# Supplementary Note: Side-Chain Swaps in a Three-Stranded Contact with a HicB-like Antitoxin Domain

The most distinctive feature of this site was a tyrosine on a target strand, which sat beneath several greasy side chains of the binder. Around it lay a small hydrophobic patch, and around that a rim rich in acidic residues. The target was a HicB-like antitoxin domain from Gammaproteobacteria; such proteins typically neutralize a partner toxin, HicA. All structures and outcomes here were computed, not measured, so experiments could disagree.

Target sequence: MWFTLGVETPKDKDSSYGIVVPALCNDRYSCYSASDSSKEIAAHSAEAIESILEEMLADGFDVLGLEDQGALAYREDEAYRFCDVWLQIEIDVSRYSGKSQRVNISLPESLLAVIDRKVENSDLYRDRSHFLAIAARNELC

Starting binder, a 67-residue minibinder: QSEKEQVLEAIYEVFREGFGLTEEEIEEARKKLEKLTKKKLKFFLEIAEQQYEQGNKPIKKFVEHFQ

Backbone model:
Amino acid sequence: MWFTLGVETPKDKDSSYGIVVPALCNDRYSCYSASDSSKEIAAHSAEAIESILEEMLADGFDVLGLEDQGALAYREDEAYRFCDVWLQIEIDVSRYSGKSQRVNISLPESLLAVIDRKVENSDLYRDRSHFLAIAARNELC
Amino acid sequence: QSEKEQVLEAIYEVFREGFGLTEEEIEEARKKLEKLTKKKLKFFLEIAEQQYEQGNKPIKKFVEHFQ
């Protein structure tokens, strides 16, 4: 996945490069880092991103559902106006997506019927399992 | 008092007065923050103040995951 980096360049010798990853900032997560040199921006950004992705995985957050809106959108956001340089980094997110596991559950027949009808009538849901994963993630949020 | 220590005390004041963290919570954060350079701590302080002004950010998660 490609992540947009917002970077604040240092104003003087006593300041760092400030880094934010807006795609990983919301009500539950913050992805900020800093680097003393421009050469280390990519390494510090990757470390910060992977730290948040590990926590998202542990929390049951849908990492595959993450969306990066791009620098043109983020630069207009007041929260990121402190950034003067915009970069991109590619991170392999596959190890944070979780593996599907087959499980046996019991649900009320009438509830299953409503779920199956909604899956058939909407492009948002691939199947019953996908519907249940989305619903569970929404409830855990 | 060093310049780094002055920045740390400013951060702890934001935690105490802005976010209402207890001294125990501040002590836990200190273990991580003292390992950071002065330059990184200055950026940390900038973002902590911004988070307070916005009123909606999870300060404990920010502390936990800041690099």

The tyrosine was target Y32. In the starting model it was contacted by F43 and I47 on binder helix 3, F62 on helix 4 and F66 in the C-terminal loop. The surrounding target acids included D14, D36, E8 and E55. Each variant below was compared with the baseline, meaning the best design so far, and replaced it only if predicted to be better.

## K39->D/F43->T

Both swaps fell on helix 3. K39 bonded to the backbone of target K13 and lay against D14, S15 and S16, while F43 filled the patch formed by G18, I19, Y32, S33, A34 and F82. Predicted affinity was far lower. The model gave no trustworthy placement, so no new contacts could be read. The pair put an acid near target acids and removed a large aromatic ring, either of which may have hurt; their shares could not be separated.

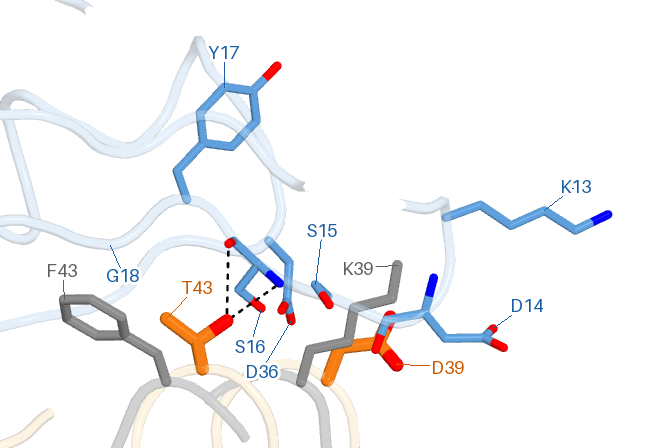
Close-up of K39->D/F43->T with target K13, D14, S15, S16, Y17, G18 and D36; old side chains are gray, new ones orange and target residues blue. The close-ups each come from a single predicted structure, whose polar contacts are dashed; the text goes by what most predictions agree on, which may be fewer bonds.

## K40->F/K61->Y

K40, on helix 3, lay against target A34. K61, on helix 4, formed a salt bridge with target E55. Exchanging both lysines for aromatics was predicted to be strongly deleterious, again without a reliable pose. The variant gave up two positive charges near an acidic rim, a plausible cause, though neither swap was tested alone here.

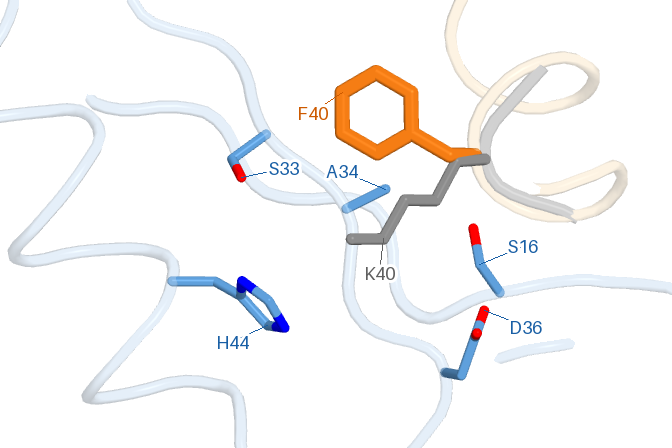
Close-up of K40->F, laid onto the earlier design's pose, with target S16, S33, A34, D36 and H44.

## F43->I

This variant changed only F43, the residue set against G18, I19, Y32, S33, A34 and F82 of the target. Predicted affinity fell sharply, and the binder no longer had a dependable placement. Because nothing else changed, the loss belonged to this swap. Isoleucine is greasy but smaller and not aromatic, which suggests that hydrophobicity alone was not enough.

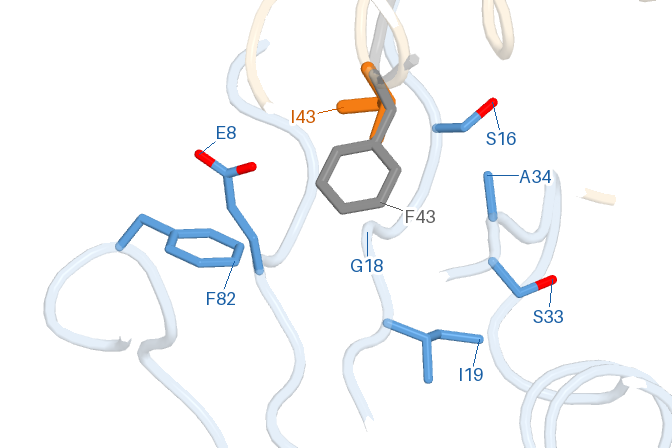
Close-up of F43->I with target E8, S16, G18, I19, S33, A34 and F82.

## E46->Y

E46, on helix 3, sat close to target E8, a pairing of like charges. The swap to tyrosine was predicted to be deleterious. Y46 did reach target F82, and binder T37, Q51 and K57 gained hydrogen bonds to D36, S30 and the backbone of N26. In exchange, I47 lost its contact with F82, and the backbone of K39 lost its bond to S16. Removing the repulsion was evidently not sufficient; the new ring may have competed with I47 for F82.

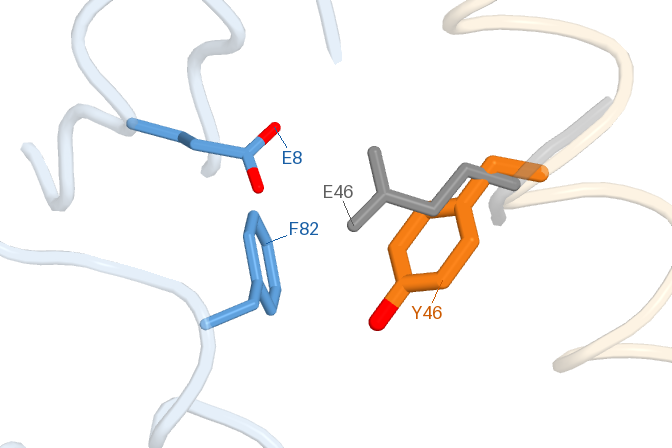
Close-up of E46->Y with target E8 and F82.

## K39->E/Q67->H

K39 again bonded to the K13 backbone and lay along D14, S15 and S16. Q67, in the C-terminal loop, made only slight contact with the target. Predicted affinity was lower. E39 kept its neighbors but now faced D14 and D36 with a matching negative charge, while H67 settled against target E47 and A48 and bonded to S33 through its backbone. Charge repulsion at position 39 was the likelier cause, though the variant did not isolate it.

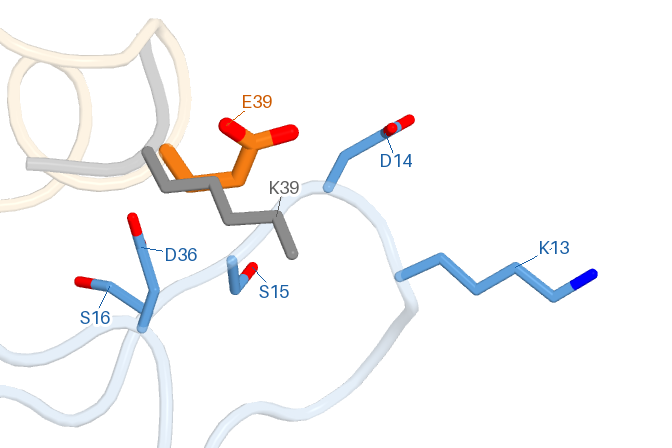
Close-up of K39->E with target K13, D14, S15, S16 and D36.

## P58->A/F66->E

P58, in the loop before helix 4, grazed target N26 and D27. F66 covered Y32 and S33. The double swap was predicted to be deleterious. A58 rested on D27, but E66 had little more than a passing contact with target E47. Binder F44 moved onto Y32, S33 and A34, while K38 and K42 lost their links to D14. A charged side chain is a poor substitute for a ring on a greasy surface, which may explain part of the loss.

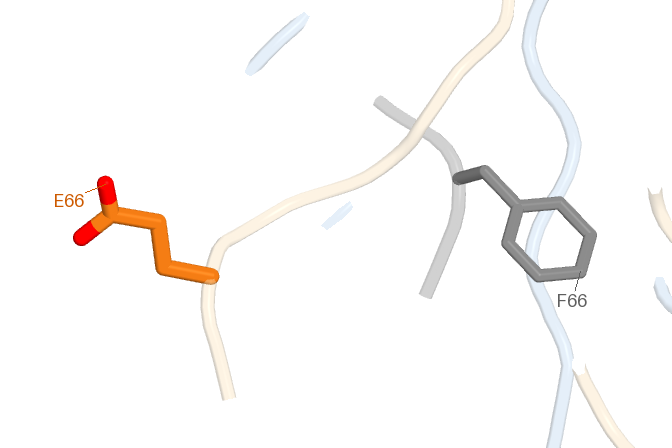
Close-up of F66->E, with the old binder laid onto the new pose; no target residue was close enough to be drawn.

## Q50->I/F66->M

Q50, on helix 3, bonded to the backbone of target A79, and F66 covered Y32 and S33. With both replaced, predicted affinity fell. I50 found F82 but could not replace the hydrogen bond, and M66 held no lasting contact. F44 and P58 picked up Y32 and Y29. The loss of a polar link and of an aromatic contact both fit the result, in unknown proportion.

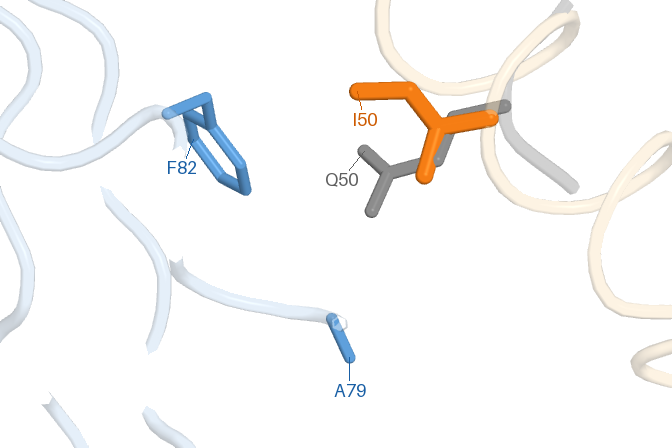
Close-up of Q50->I with target A79 and F82.

## K38->E/F43->L

K38, on helix 3, formed a salt bridge with target D14, and F43 occupied the patch around Y32 and F82. This variant had much lower predicted affinity and no usable pose. Leucine, like isoleucine, lacks the ring, and E38 reversed the charge facing D14. Both probably mattered, but the pairing left their weights open.

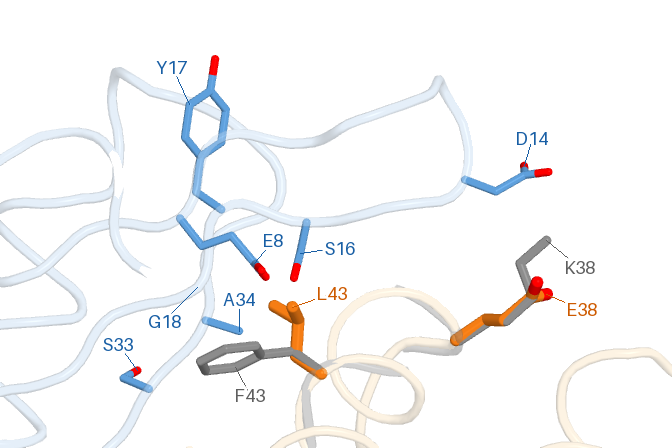
Close-up of K38->E/F43->L, laid onto the earlier design's pose, with target E8, D14, S16, Y17, G18, S33 and A34.

## F43->M/F66->Y

Here two aromatics changed: F43, in the central patch, and F66, on Y32 and S33. The variant was predicted to be severely deleterious, and its placement could not be trusted. Methionine is long and greasy but not aromatic, so the result agreed with F43->I. What tyrosine did at 66 stayed hidden behind the other swap.

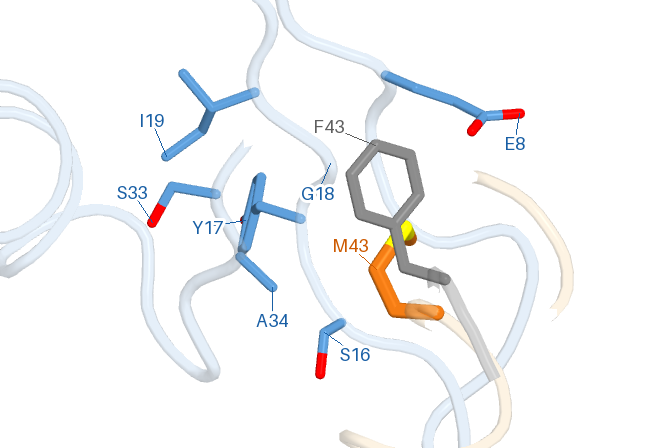
Close-up of F43->M with target E8, S16, Y17, G18, I19, S33 and A34.

## I47->L

I47, on helix 3, touched target Y32 and F82. Swapping it for leucine, a side chain of equal size but different branching, lowered predicted affinity. L47 kept Y32 but lost F82. Elsewhere, K38 lost its salt bridge with D14, F43 its contact with Y32, and H65 its packing on E55. The altered shape probably fitted this spot less well.

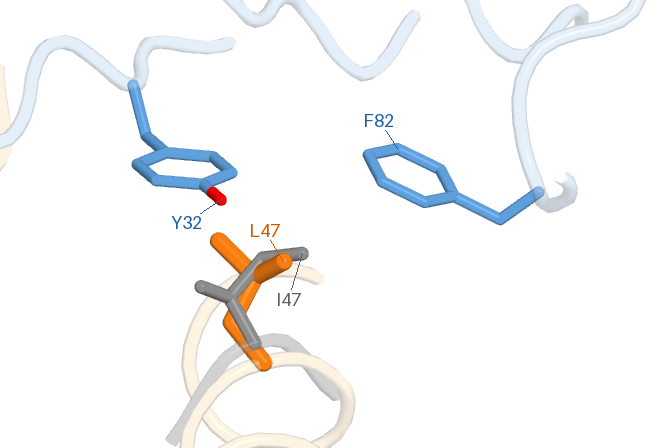
Close-up of I47->L with target Y32 and F82.

## E13->D/E64->K

E13, on helix 1, had no steady contact with the target. E64, on helix 4, sat near target E55, like charge against like. Predicted affinity rose, and both swaps passed into the new baseline. K64 formed a salt bridge with E55, although K38 lost its own with D14. Turning repulsion into attraction is the natural explanation; D13 still touched nothing, and its share was not tested.

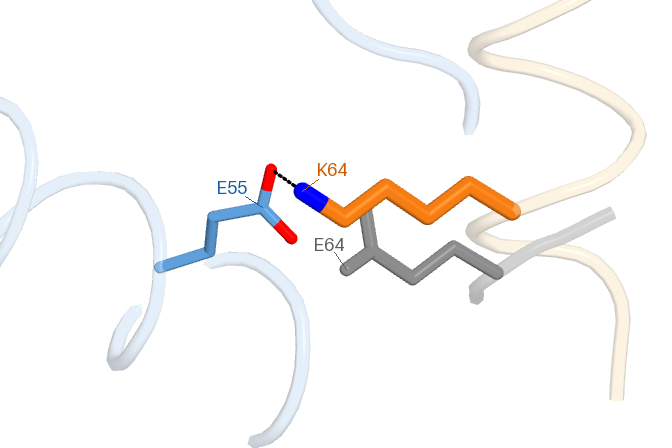
Close-up of E64->K with target E55.

## Y52->F/P58->N

In this baseline Y52, on helix 3, had no steady target contact, and P58 lay against target D27. The variant's predicted affinity was lower. Neither new side chain held the target. T37 and K40 gained contacts with D36 and S35, but I47 lost F82. That loss may have contributed; the contacts did not show which swap was responsible.

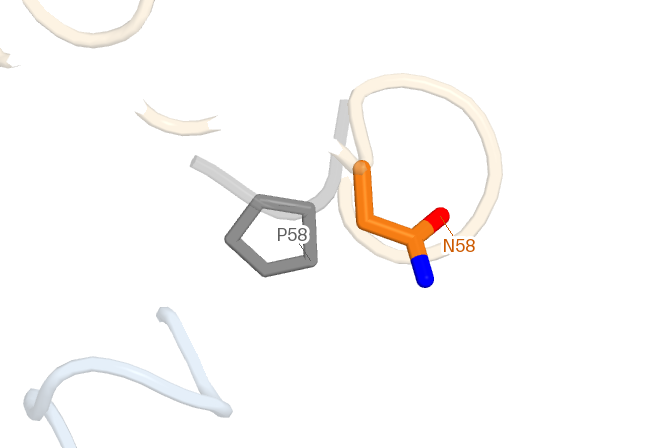
Close-up of P58->N, with the old binder laid onto the new pose; no target residue was close enough to be drawn.

## K39->R/Q54->N

K39 held the K13 backbone and lay along D14, S15 and S16, while Q54, further along helix 3, touched target A79. The double swap was predicted to be neutral, so the baseline stayed. R39 reproduced the contacts of lysine and added a backbone bond to S16; N54 lost A79. Arginine's retained positive charge probably explains why position 39 tolerated it.

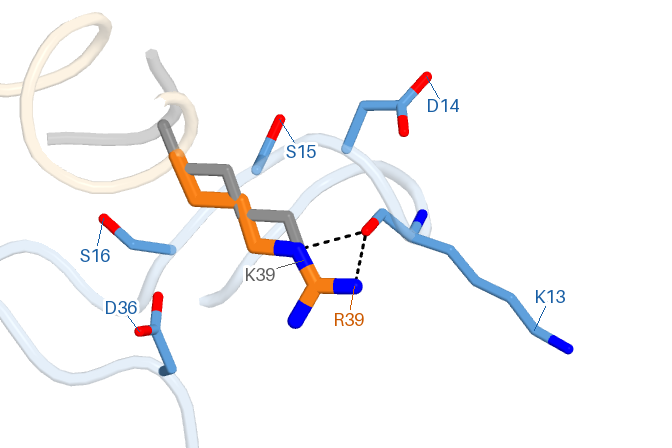
Close-up of K39->R with target K13, D14, S15, S16 and D36.

## K40->Q

K40 lay against target A34. Its replacement by glutamine, tested alone, was predicted to be deleterious. Q40 stayed on A34 and even bonded to its backbone, yet K42 lost the D14 backbone, F43 lost F82 and K61 lost its salt bridge with E55. Losing a positive charge near the acidic rim may have outweighed the added bond.

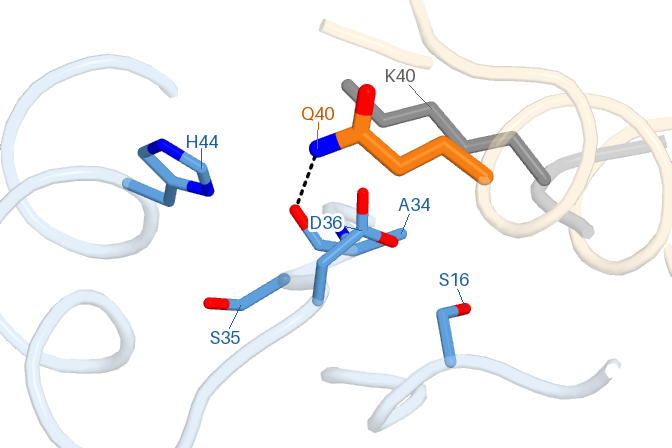
Close-up of K40->Q with target S16, A34, S35, D36 and H44.

## P58->L/H65->E

P58 touched target D27. H65, on helix 4, lay against Y29, I52 and E55 and bonded to E55 and to the backbone of S30. Predicted affinity dropped steeply, with no credible pose. Glutamate at 65 would bring a negative charge toward E55, a likely problem, but the effect of L58 could not be excluded.

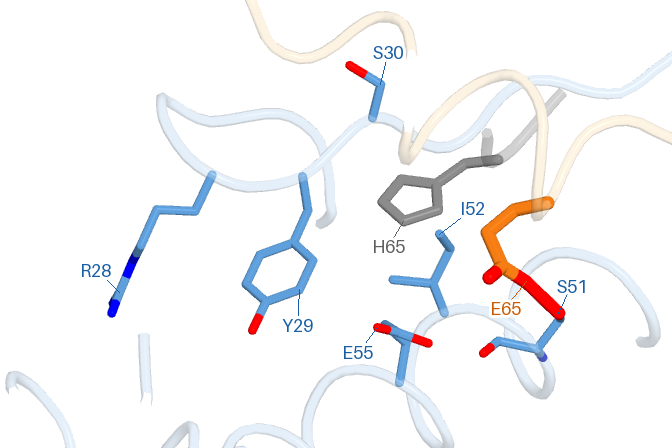
Close-up of H65->E with target R28, Y29, S30, S51, I52 and E55.

## E46->K/V63->I

E46 still faced target E8 with the same charge, and V63, on helix 4, had no steady target contact. The variant was predicted to be beneficial, and both swaps were carried forward. K46 formed a salt bridge with E8, T37 bonded to D36, and K40 reached S35 and D36. Charge reversal at 46 offers the clearest reason; I63 made no steady contact, and its effect was not isolated.

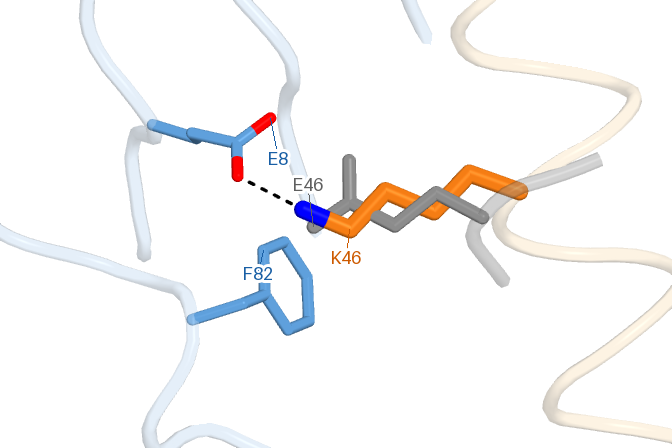
Close-up of E46->K with target E8 and F82.

## P58->N

In the updated baseline, P58 lay against target D27, R28 and Y29. This time its swap to asparagine came alone, and predicted affinity was higher, so N58 joined the baseline. N58 itself held no steady contact. K61 gained a bond to the N26 backbone, K46 packed against E8 and Q54 against A79, while T37 lost D36 and K39 lost S16. The contacts explain the gain only partly; the new K61 bond may have helped.

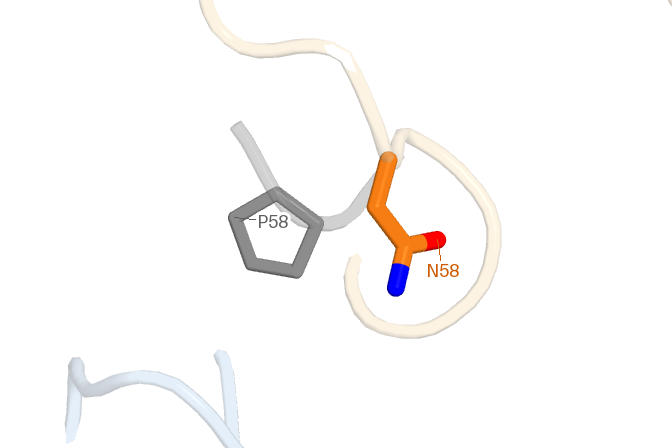
Close-up of P58->N, with the old binder laid onto the new pose; no target residue was close enough to be drawn.

## The best design

The best design carried E13->D, E46->K, P58->N, V63->I and E64->K, and its predicted affinity was far higher than that of the start.

Final binder: QSEKEQVLEAIYDVFREGFGLTEEEIEEARKKLEKLTKKKLKFFLKIAEQQYEQGNKNIKKFIKHFQ

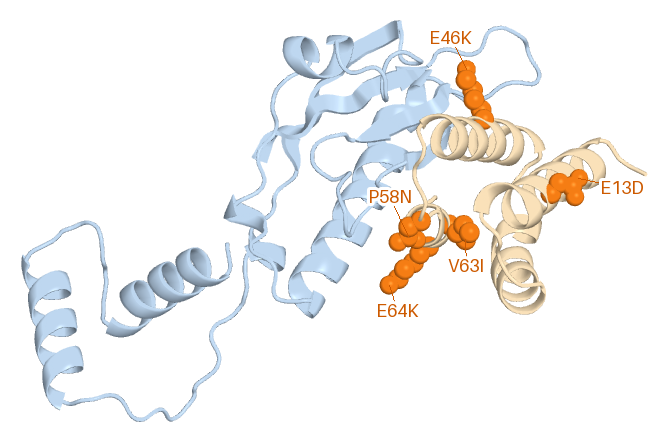
The whole final complex, with the target pale blue, the binder pale orange and the side chains that differ from the start as orange spheres.

## What this target wants from a binder

The predictions favor a greasy center with a positively charged rim. At binder position 43, against target G18, Y32, S33 and F82, they favor phenylalanine: isoleucine alone was far worse, and threonine, leucine and methionine failed in company. At 47, isoleucine is preferred to leucine for contact with Y32 and F82. F66 also appears useful on Y32 and S33, but every swap there came with another.

Around the center, the predictions favor lysine at 46 facing E8 and at 64 facing E55, though each arrived with a second swap. Position 39, near D14, seems to want a positive charge: arginine was tolerated, whereas both acids accompanied losses. Lysine at 40 is preferred to glutamine. Q50, bonded to the A79 backbone, and H65, beside E55, look worth keeping, with less certainty because their swaps were paired.

Asparagine at 58 is favored in the final setting, but it accompanied a loss earlier alongside Y52->F, so its value may depend on context. Above all, the predictions advise against acidic side chains facing D14, D36, E8 or E55, and against trading the ring at 43 for a merely greasy side chain.